The starting design was a 79-residue helical minibinder directed against a DUF4136 domain-containing protein from Cerasicoccus. Its first and third helices lay across the target's β-strands and neighbouring loops. All structures and binding effects described here were computed, and experiments would be needed to confirm them.

Target sequence: MLGACTTVPKVQTRYSPSADFSDVKTFAVLPMPTQITGAEPGVMVELAAPAKAAIIADMEAKGYQQAPVETADITVGLHGELLPRTQVINTGYMPQTYSDPWLNSYPYQQQQIVRNYDQGTLALEISRQGKLDWVGWSTQKRAPGATINTDNVIAGIHEILADFPPDEK

Starting design: RSSKYYSDFLERLKQYREFLRAVLDGDDDDEVDKIFSEFLSQLSEEVLAAAAGGNPDEEYYYYSFSFAFFRFLQDNFKR

A model of the two together, with the target as the first chain:
């Protein structure tokens, strides 16, 4: 409802239009990453097991069965990124027009407010026989230095996997 | 270990190129290659150098190009 459109990240999916998941029966979860890009080292120590468990639970609820990576019909990989961002808000714009070609180095002036934030992105990749067939991700703005919350990662996994398998093409 | 990351980077590039081909539903390999080359040209030298190996933070930058690809898909190919 309302909260999903303001601060909650929008889920994006892309998939091969020729991919047919109707004959998929088994899955394997690839090893969790050793770190989240941009996050403190060691954050995955607490996140890895619950994230993997959330993927497994969602896939089993959809009717798939775990199998070894070597024999599974599909594999599921997880990636995460925290990307520091600077938002520059122009509050005024006053270009300095300059007609002397020998002094053509004068810059224009802008009034700016700088705001810092972290862009957090969680992504799941689903591959079949080494070929990427489906990717889903969600992006969320976060306060700089905010702690990564395990419950939010689990919720993100559920939101992303809600779109798998894709509906009729 | 740098040679492992370079090999993994090349395999991931191949995966993303083929995924782009599928999303484009493209019969024209030259058009797919042109679009994928435009994506690669948008990556910073730091991302490409780290993904190709030799940076102590290689895993950090290795996945940065994956997220750049997802942003490229989002910005250029609507659902």
């Amino acid at each position: 409802m309302l909260g999903a459109c303001t601060t909650v990240p929008k889920v994006q999916t892309r998939y091969s239009p020729s991919a047919d998941f109707s004959d998929v029966k088994t899955f394997a979860v690839l090893p969790m990453p050793t770190q989240i890009t941009g996050a403190e080292p060691g954050v995955m120590v607490e996140l890895a097991a619950p994230a993997k468990a959330a993927i497994i639970a969602d896939m089993e609820a959809k009717g798939y069965q775990q199998a070894p990576v070597e024999t599974a019909d599909i594999t599921v990989g997880l990636h995460g990124e925290l990307l520091p961002r600077t938002q520059v808000i122009n509050t005024g714009y006053m270009p300095q027009t300059y007609s002397d070609p020998w002094l053509n180095s004068y810059p224009y002036q802008q009034q700016q407010i700088v705001r810092n934030y972290d862009q957090g992105t969680l992504a799941l990749e689903i591959s079949r026989q080494g070929k990427l067939d489906w990717v889903g991700w969600s992006t969320q703005k976060r306060a700089p230095g905010a702690t990564i919350n395990t419950d939010n990662v689990i919720a993100g996994i559920h939101e992303i996997l809600a779109d798998f398998p894709p509906d009729e093409k | 270990r740098s040679s492992k990351y370079y090999s993994d980077f090349l395999e991931r590039l191949k995966q993303y190129r083929e995924f782009l081909r599928a999303v484009l539903d493209g019969d024209d390999d030259d058009e797919v290659d042109k679009i994928f080359s435009e994506f690669l040209s948008q990556l910073s030298e730091e991302v490409l150098a780290a993904a190709a190996g030799g940076n102590p933070d290689e895993e950090y930058y290795y996945y940065s190009f994956s997220f750049a690809f997802f942003r490229f898909l989002q910005d250029n190919f609507k659902r």

On the binder's first helix, Phe19 lay among target Arg14, Tyr15, Leu132, Asp133 and Val135, while Arg12 formed a salt bridge with target Glu125. On the third, Phe67 and Phe70 covered the strands, and Arg71 paired with target Glu81. Each step below altered the parent sequence, meaning the best design up to that point.

## Step 1: V23L/F39Y/S66F

Binder Val23 grazed target Tyr15 and Pro17, while Phe39 in the second helix and Ser66 in the third had no lasting contact. According to the prediction, V23L/F39Y/S66F made the binder better at holding the target, and the variant became the parent sequence.

Leu23 and Tyr39 added no contacts, but Phe66 settled against target His79. Nearby, binder Tyr63 moved from that histidine to target Pro33 and Gln35. The new aromatic packing plausibly helped, although it was not tested alone.

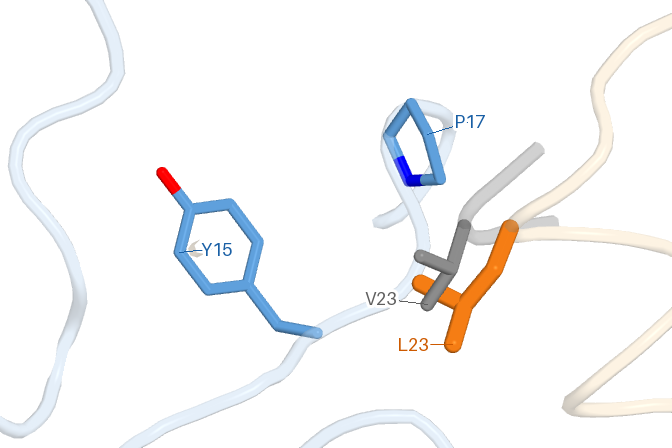
V23L beside target Tyr15 and Pro17, with the old side chain gray, the new one orange and target residues blue. Only one of the repeated predictions is pictured each time, with dashes for its possible hydrogen bonds; some don't hold up in repeat predictions, and the text doesn't count them.

## Step 2: F67Y/R79K

Binder Phe67 rested on target His79, Gly80, Glu81, Thr121 and Ala123, and the terminal Arg79 brushed target residues 13 to 15. Predicted binding of the F67Y/R79K variant was far weaker than that of the parent sequence, which was retained.

Tyr67 only skimmed target Glu81 and Thr121, and Lys79 remained peripheral. The added hydroxyl may have kept the ring from seating.

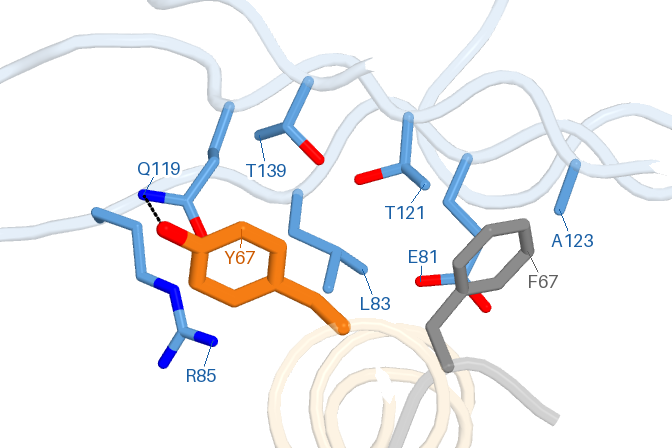
F67Y with target Glu81, Leu83, Arg85, Gln119, Thr121, Ala123 and Thr139.

## Step 3: F69Y/L73G/K78R

Binder Leu73 lay against target Arg14 and Trp137, while Phe69 and Lys78 grazed target Leu132 and Arg14, respectively. The F69Y/L73G/K78R variant was predicted to be a far weaker binder and was discarded.

No reliable complex emerged. Glycine removes the leucine's packing surface and tends to destabilize helices, making L73G the likeliest cause.

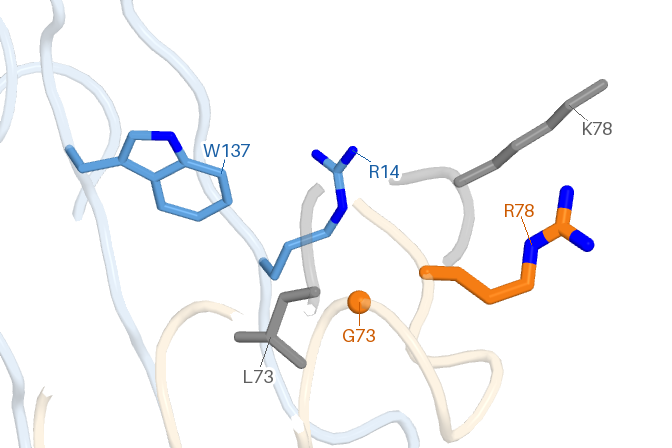
L73G and K78R near target Arg14 and Trp137.

## Step 4: F70L/R79Q

Binder Phe70 covered target Ala123, Glu125, Val135 and Trp137, while Arg79 touched the target only lightly. In the prediction, F70L/R79Q strengthened the binder's hold, and both replacements were carried forward.

Leu70 kept target Val135 and Trp137, and binder Phe66 extended onto target Ala123 and Val135, suggesting that the smaller neighbour made room for it. Gln79 met target Gln12 and hydrogen-bonded to the backbone of target Thr13, so either replacement could have contributed. Binder Tyr16 lost its hydrogen bond to target Glu125.

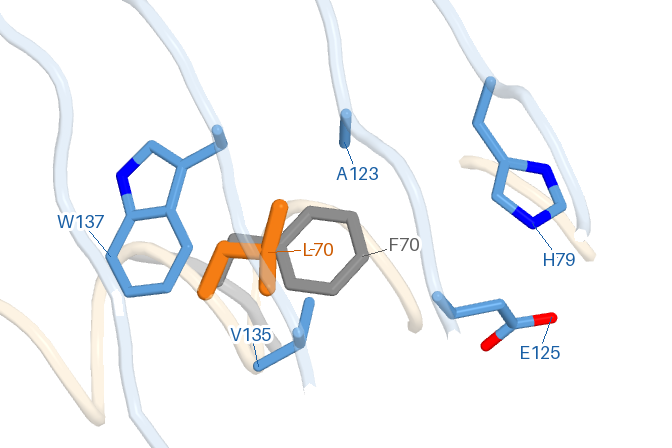
F70L among target His79, Ala123, Glu125, Val135 and Trp137.

## Step 5: Y16K/D57Y

Binder Tyr16 leaned on target Leu132, and Asp57, in a loop, brushed target Gln35. Computed binding of the Y16K/D57Y variant was weaker than that of the parent sequence, so it was set aside.

Lys16 came near target Glu125 without forming a salt bridge, and Tyr57 found no steady partner. Losing the ring against the nonpolar leucine probably accounted for some of the decline.

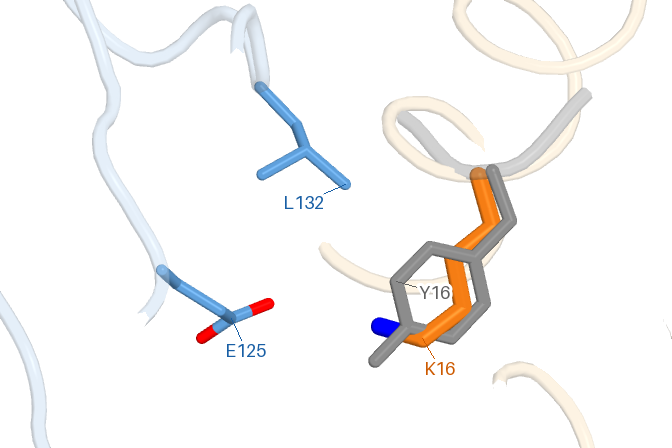
Y16K beside target Glu125 and Leu132.

## Step 6: E59Y/Y63E

Early in the third helix, binder Glu59 hydrogen-bonded to the side chain and backbone of target Thr34, and Tyr63 touched target His79. The E59Y/Y63E variant was predicted to bind much like the parent sequence, which stayed in place.

Tyr59 scarcely reached the threonine, whereas Glu63 kept the histidine contact and added a hydrogen bond to it. The changes may have cancelled, or this edge may simply have been tolerant.

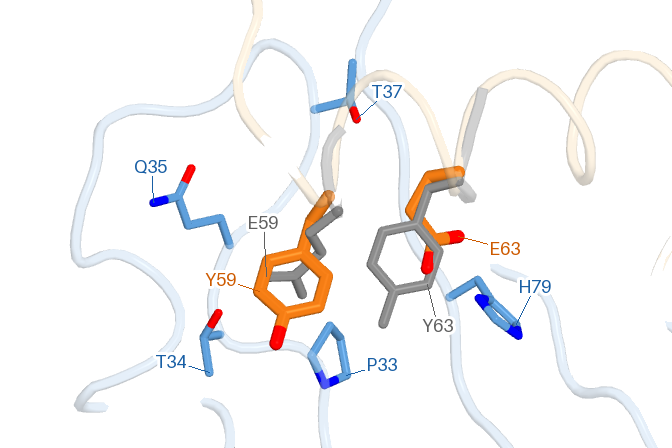
Y63E and E59Y with target Pro33, Thr34, Gln35, Thr37 and His79.

## Step 7: F19W/D57N/Y63F

Binder Phe19 occupied the site between target Arg14, Tyr15, Leu132, Asp133 and Val135, Asp57 grazed target Gln35, and Tyr63 met target His79. According to the prediction, F19W/D57N/Y63F left the binder far worse at holding the target, and it was dropped.

The variant could not be placed with confidence. The other replacements roughly preserved size, so suspicion fell on the bulkier tryptophan.

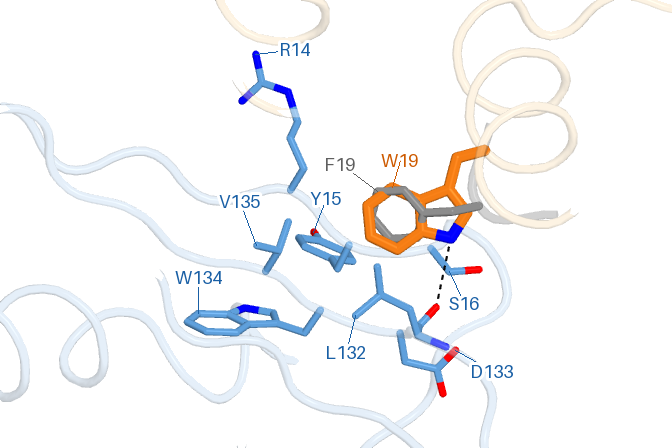
F19W among target Arg14, Tyr15, Ser16 and Leu132 through Val135.

## Step 8: F67L/L73N/Q74W

Binder Phe67 covered the patch around target Gly80, and Leu73 lay on target Arg14 and Trp137. Gln74 touched target Gln12 and hydrogen-bonded to target Trp137. For the F67L/L73N/Q74W variant, modelled binding fell far below that of the parent sequence, which was kept.

No dependable pose was found. Removing a flat ring, making a nonpolar contact polar and adding bulk could each have disrupted the interface.

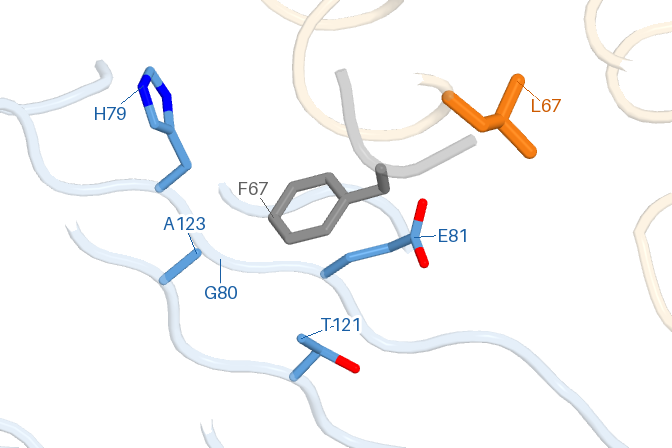
F67L, with the variant laid onto the earlier design's pose, beside target His79, Gly80, Glu81, Thr121 and Ala123.

## Step 9: F19W/K78M

Binder Phe19 was the first helix's main contact, including with target Tyr15 and Val135, while Lys78 only brushed target Arg14. The F19W/K78M variant was a far weaker binder in the prediction and was not adopted.

Again the complex was unresolved. A second large loss with different accompanying replacements strengthened the inference that tryptophan was too big for position 19.

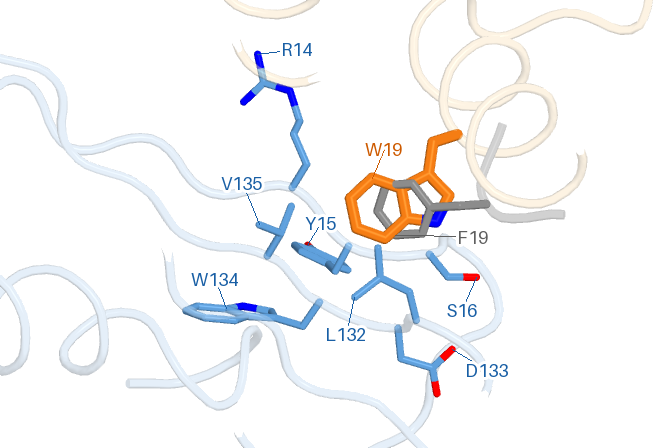
F19W with target Arg14, Tyr15, Ser16, Leu132, Asp133, Trp134 and Val135.

## Step 10: R71K/Q74T

Binder Arg71 formed a salt bridge with target Glu81, and Gln74 contacted target Gln12 and Trp137. By the prediction, R71K/Q74T made the binder no better or worse at holding the target, and the parent sequence stood.

Lys71 lost the salt bridge, and Thr74 kept only the contact with target Gln12. The lost polar interactions were apparently worth little, perhaps because water competes for such partners.

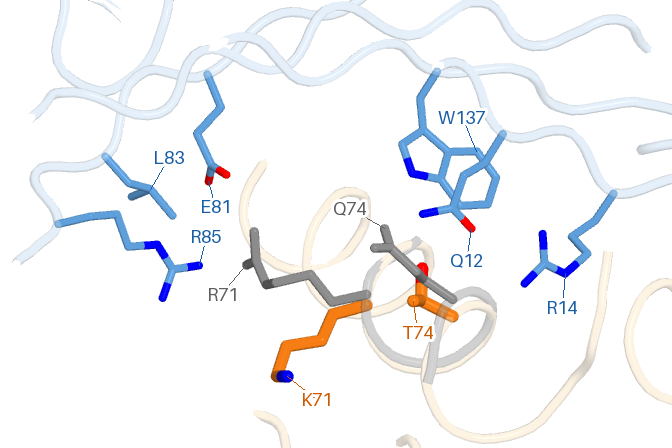
Q74T and R71K with target Gln12, Arg14, Glu81, Leu83, Arg85 and Trp137.

## Step 11: Y16F/Y60S/S64T

Binder Tyr16 rested on target Leu132 and Tyr60 on target Thr37, while Ser64 had no regular partner. Predicted binding of the Y16F/Y60S/S64T variant was stronger than that of the parent sequence, which it replaced.

Phe16 kept the leucine contact, Ser60 only skimmed target Gln35 and Thr37, and Thr64 stayed clear. Binder Leu73 lost touch with target Trp137. These contacts did not explain the gain, though shedding an unpaired hydroxyl at position 16 may have helped.

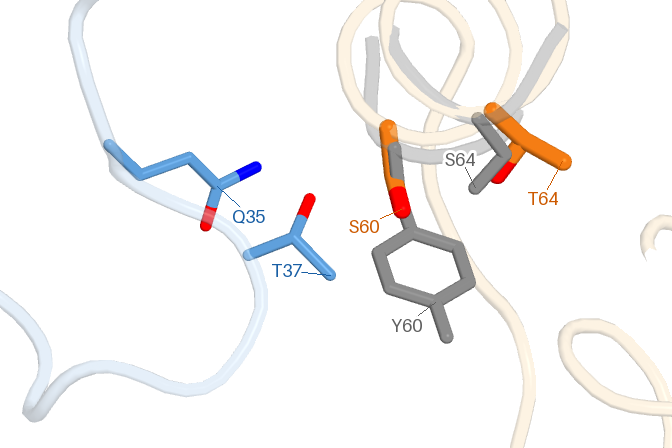
Y60S and S64T near target Gln35 and Thr37.

## Step 12: F16N/E59A/F77E

Binder Phe16 lay on target Leu132, Glu59 hydrogen-bonded to target Thr34, and the backbone of Phe77 bonded to target Arg14. The F16N/E59A/F77E variant was computed to be a far weaker binder and was abandoned.

It had no convincing pose. Because the Glu59 bonds had been lost without evident cost in step 6, exchanging the two aromatic residues for polar ones seemed the likelier cause.

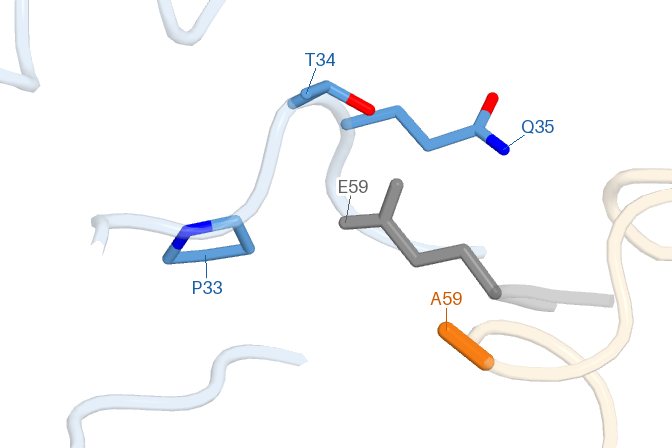
E59A, with the variant superimposed on the earlier design's pose, near target Pro33, Thr34 and Gln35.

## Step 13: K34A/G53A/Q74A

Binder Lys34 and Gly53, in the second helix, had no steady target contact, whereas Gln74 engaged target Gln12 and Trp137. According to the prediction, K34A/G53A/Q74A left the binder's hold essentially unchanged, and it was not carried forward.

Ala34 and Ala53 remained outside the interface, and Ala74 made only glancing contacts. As in step 10, the glutamine's hydrogen bond appeared dispensable.

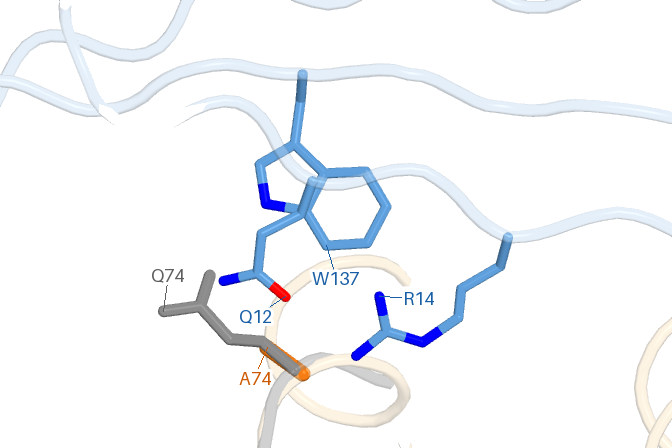
Q74A beside target Gln12, Arg14 and Trp137.

## Step 14: A22S/N55R/A68T

Binder Ala22 touched target Ser16, while Asn55 and Ala68 had no consistent partners. Modelled binding of the A22S/N55R/A68T variant was on par with that of the parent sequence, which was retained.

Ser22 added a hydrogen bond to target Ser16, Arg55 brushed target Thr37 and Gly38, and Thr68 touched nothing steadily. Binder Leu73 regained target Trp137, but Glu59 and Tyr63 lost contacts, possibly offsetting the gains.

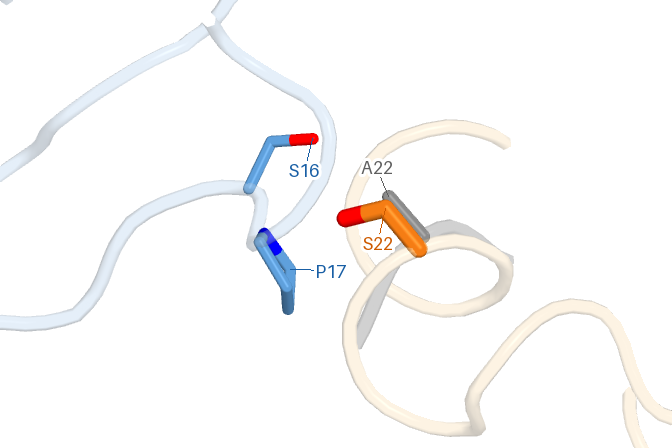
A22S beside target Ser16 and Pro17.

## Step 15: E59L/F66A/L70F

Binder Glu59 bonded to target Thr34, Phe66 now spanned target His79, Ala123, Glu125 and Val135, and Leu70 met target Val135 and Trp137. The E59L/F66A/L70F variant was predicted to be a weaker binder and was set aside.

Ala66 lost contact, and Phe70 recovered its original footprint without reaching target His79. Leu59 shifted to target Gln35, whose hydrogen bond with binder Asp57 disappeared. The result suggested that Phe66 with Leu70 filled this surface better than Phe70 alone.

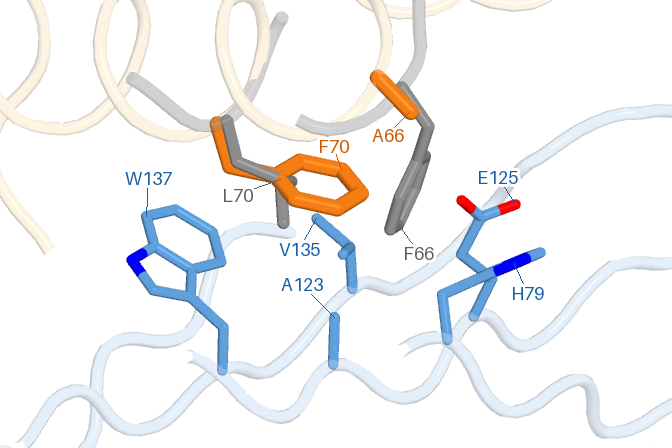
L70F and F66A among target His79, Ala123, Glu125, Val135 and Trp137.

## Step 16: L23F/F67K

Binder Leu23 grazed target Arg14, Tyr15 and Pro17, and Phe67 lay over target Gly80 and its neighbours. In the prediction, L23F/F67K made the binder far worse at holding the target, and the parent sequence was kept.

No trustworthy arrangement was obtained. Despite the nearby target Glu81, a flexible, charged lysine was probably a poor substitute for a flat ring, though Phe23 may also have contributed.

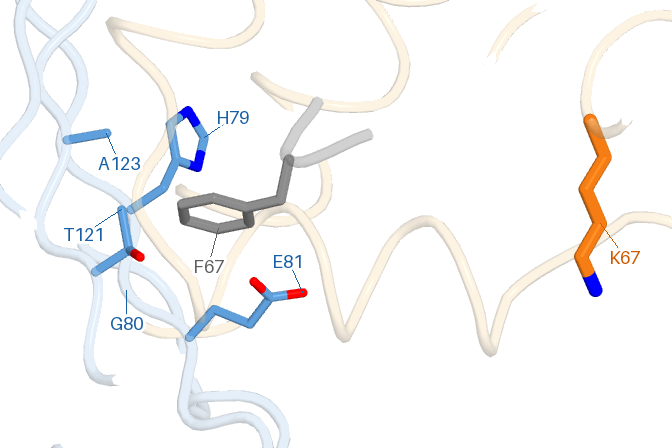
F67K, with the variant overlaid on the earlier design's pose, beside target His79, Gly80, Glu81, Thr121 and Ala123.

## Step 17: Y6K/F67Y/Q79E

Binder Tyr6 had no steady contact, Phe67 occupied its patch beside target Ala123, and Gln79 touched target Gln12. Computed binding of the Y6K/F67Y/Q79E variant was far weaker than that of the parent sequence, so it was discarded.

Tyr67 hydrogen-bonded to the backbone of target Gly80 but lost target Ala123. Glu79 left target Gln12, and Lys6 stayed away. Together with step 2, this suggested that the site suited tyrosine poorly even when its hydroxyl found a partner.

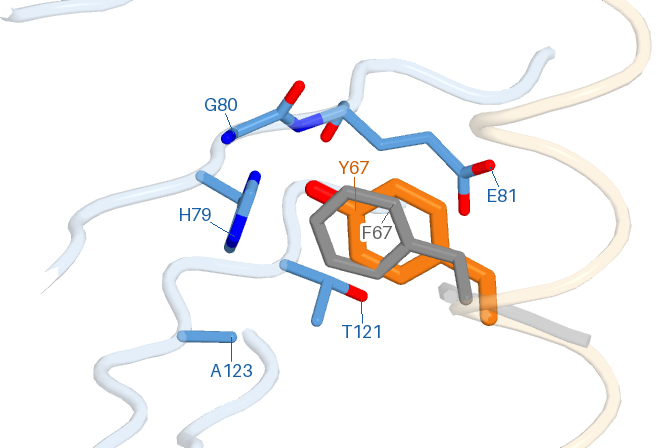
F67Y among target His79, Gly80, Glu81, Thr121 and Ala123.

## Step 18: L23F/L70I/F77Y

Binder Leu23 lightly touched target Arg14, Tyr15 and Pro17, Leu70 lay on target Val135 and Trp137, and the Phe77 backbone bonded to target Arg14. The L23F/L70I/F77Y variant was predicted to be a far weaker binder and was not adopted.

Ile70 and Tyr77 preserved their contacts, and Phe23 pressed on target Arg14. However, binder Phe19, Asp57 and Gln79 lost target Val135, Gln35 and Gln12, respectively. The added bulk or isoleucine's branching may have shifted the helices, but no single cause was isolated.

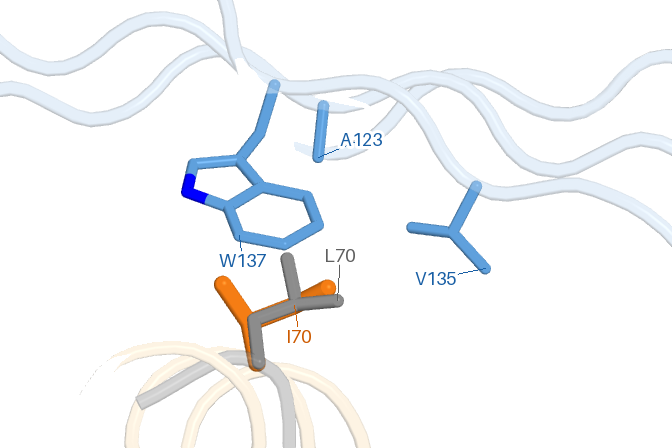
L70I beside target Ala123, Val135 and Trp137.

## The final design and the target's preferences

The best design came from step 11 and combined Y16F/V23L/F39Y/Y60S/S64T/S66F/F70L/R79Q. Its interface was modelled with confidence, and it was predicted to bind far better than the starting design.

Final design: RSSKYYSDFLERLKQFREFLRALLDGDDDDEVDKIFSEYLSQLSEEVLAAAAGGNPDEESYYYTFFFAFLRFLQDNFKQ

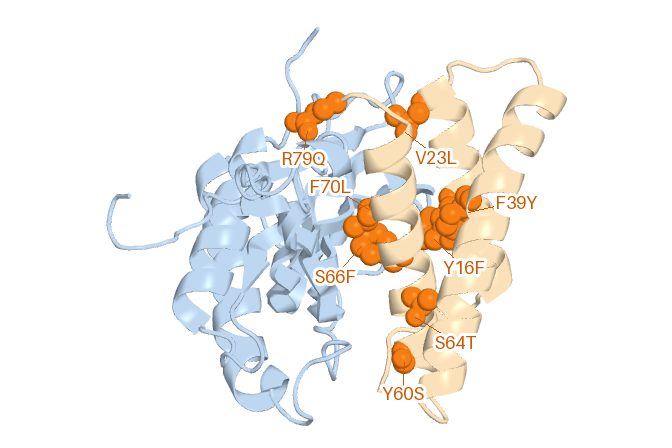
The final complex, with the target pale blue, the binder pale orange and side chains that differ from the start shown as orange spheres.

Although replacements were always tested in groups, the predictions favored closely fitted nonpolar side chains across the target's strands. Binder Phe19, against target Tyr15, Leu132 and Val135, and Phe67, over target Gly80, Thr121 and Ala123, appeared to be the anchors. Between them, the predictions favored Phe66 on target His79 with the smaller Leu70 on target Val135 and Trp137. An aromatic ring at binder position 16 suited target Leu132, and leucine at 73 suited target Arg14.

Binder positions 22, 59, 63, 71 and 74 tolerated some variation, and extra hydrogen bonds there brought no clear predicted gain. The predictions argued against tryptophan at 19, against tyrosine, leucine or lysine at 67, and against lysine or asparagine at 16. Less certainly, they also disfavored phenylalanine at 23 and glycine or asparagine at 73.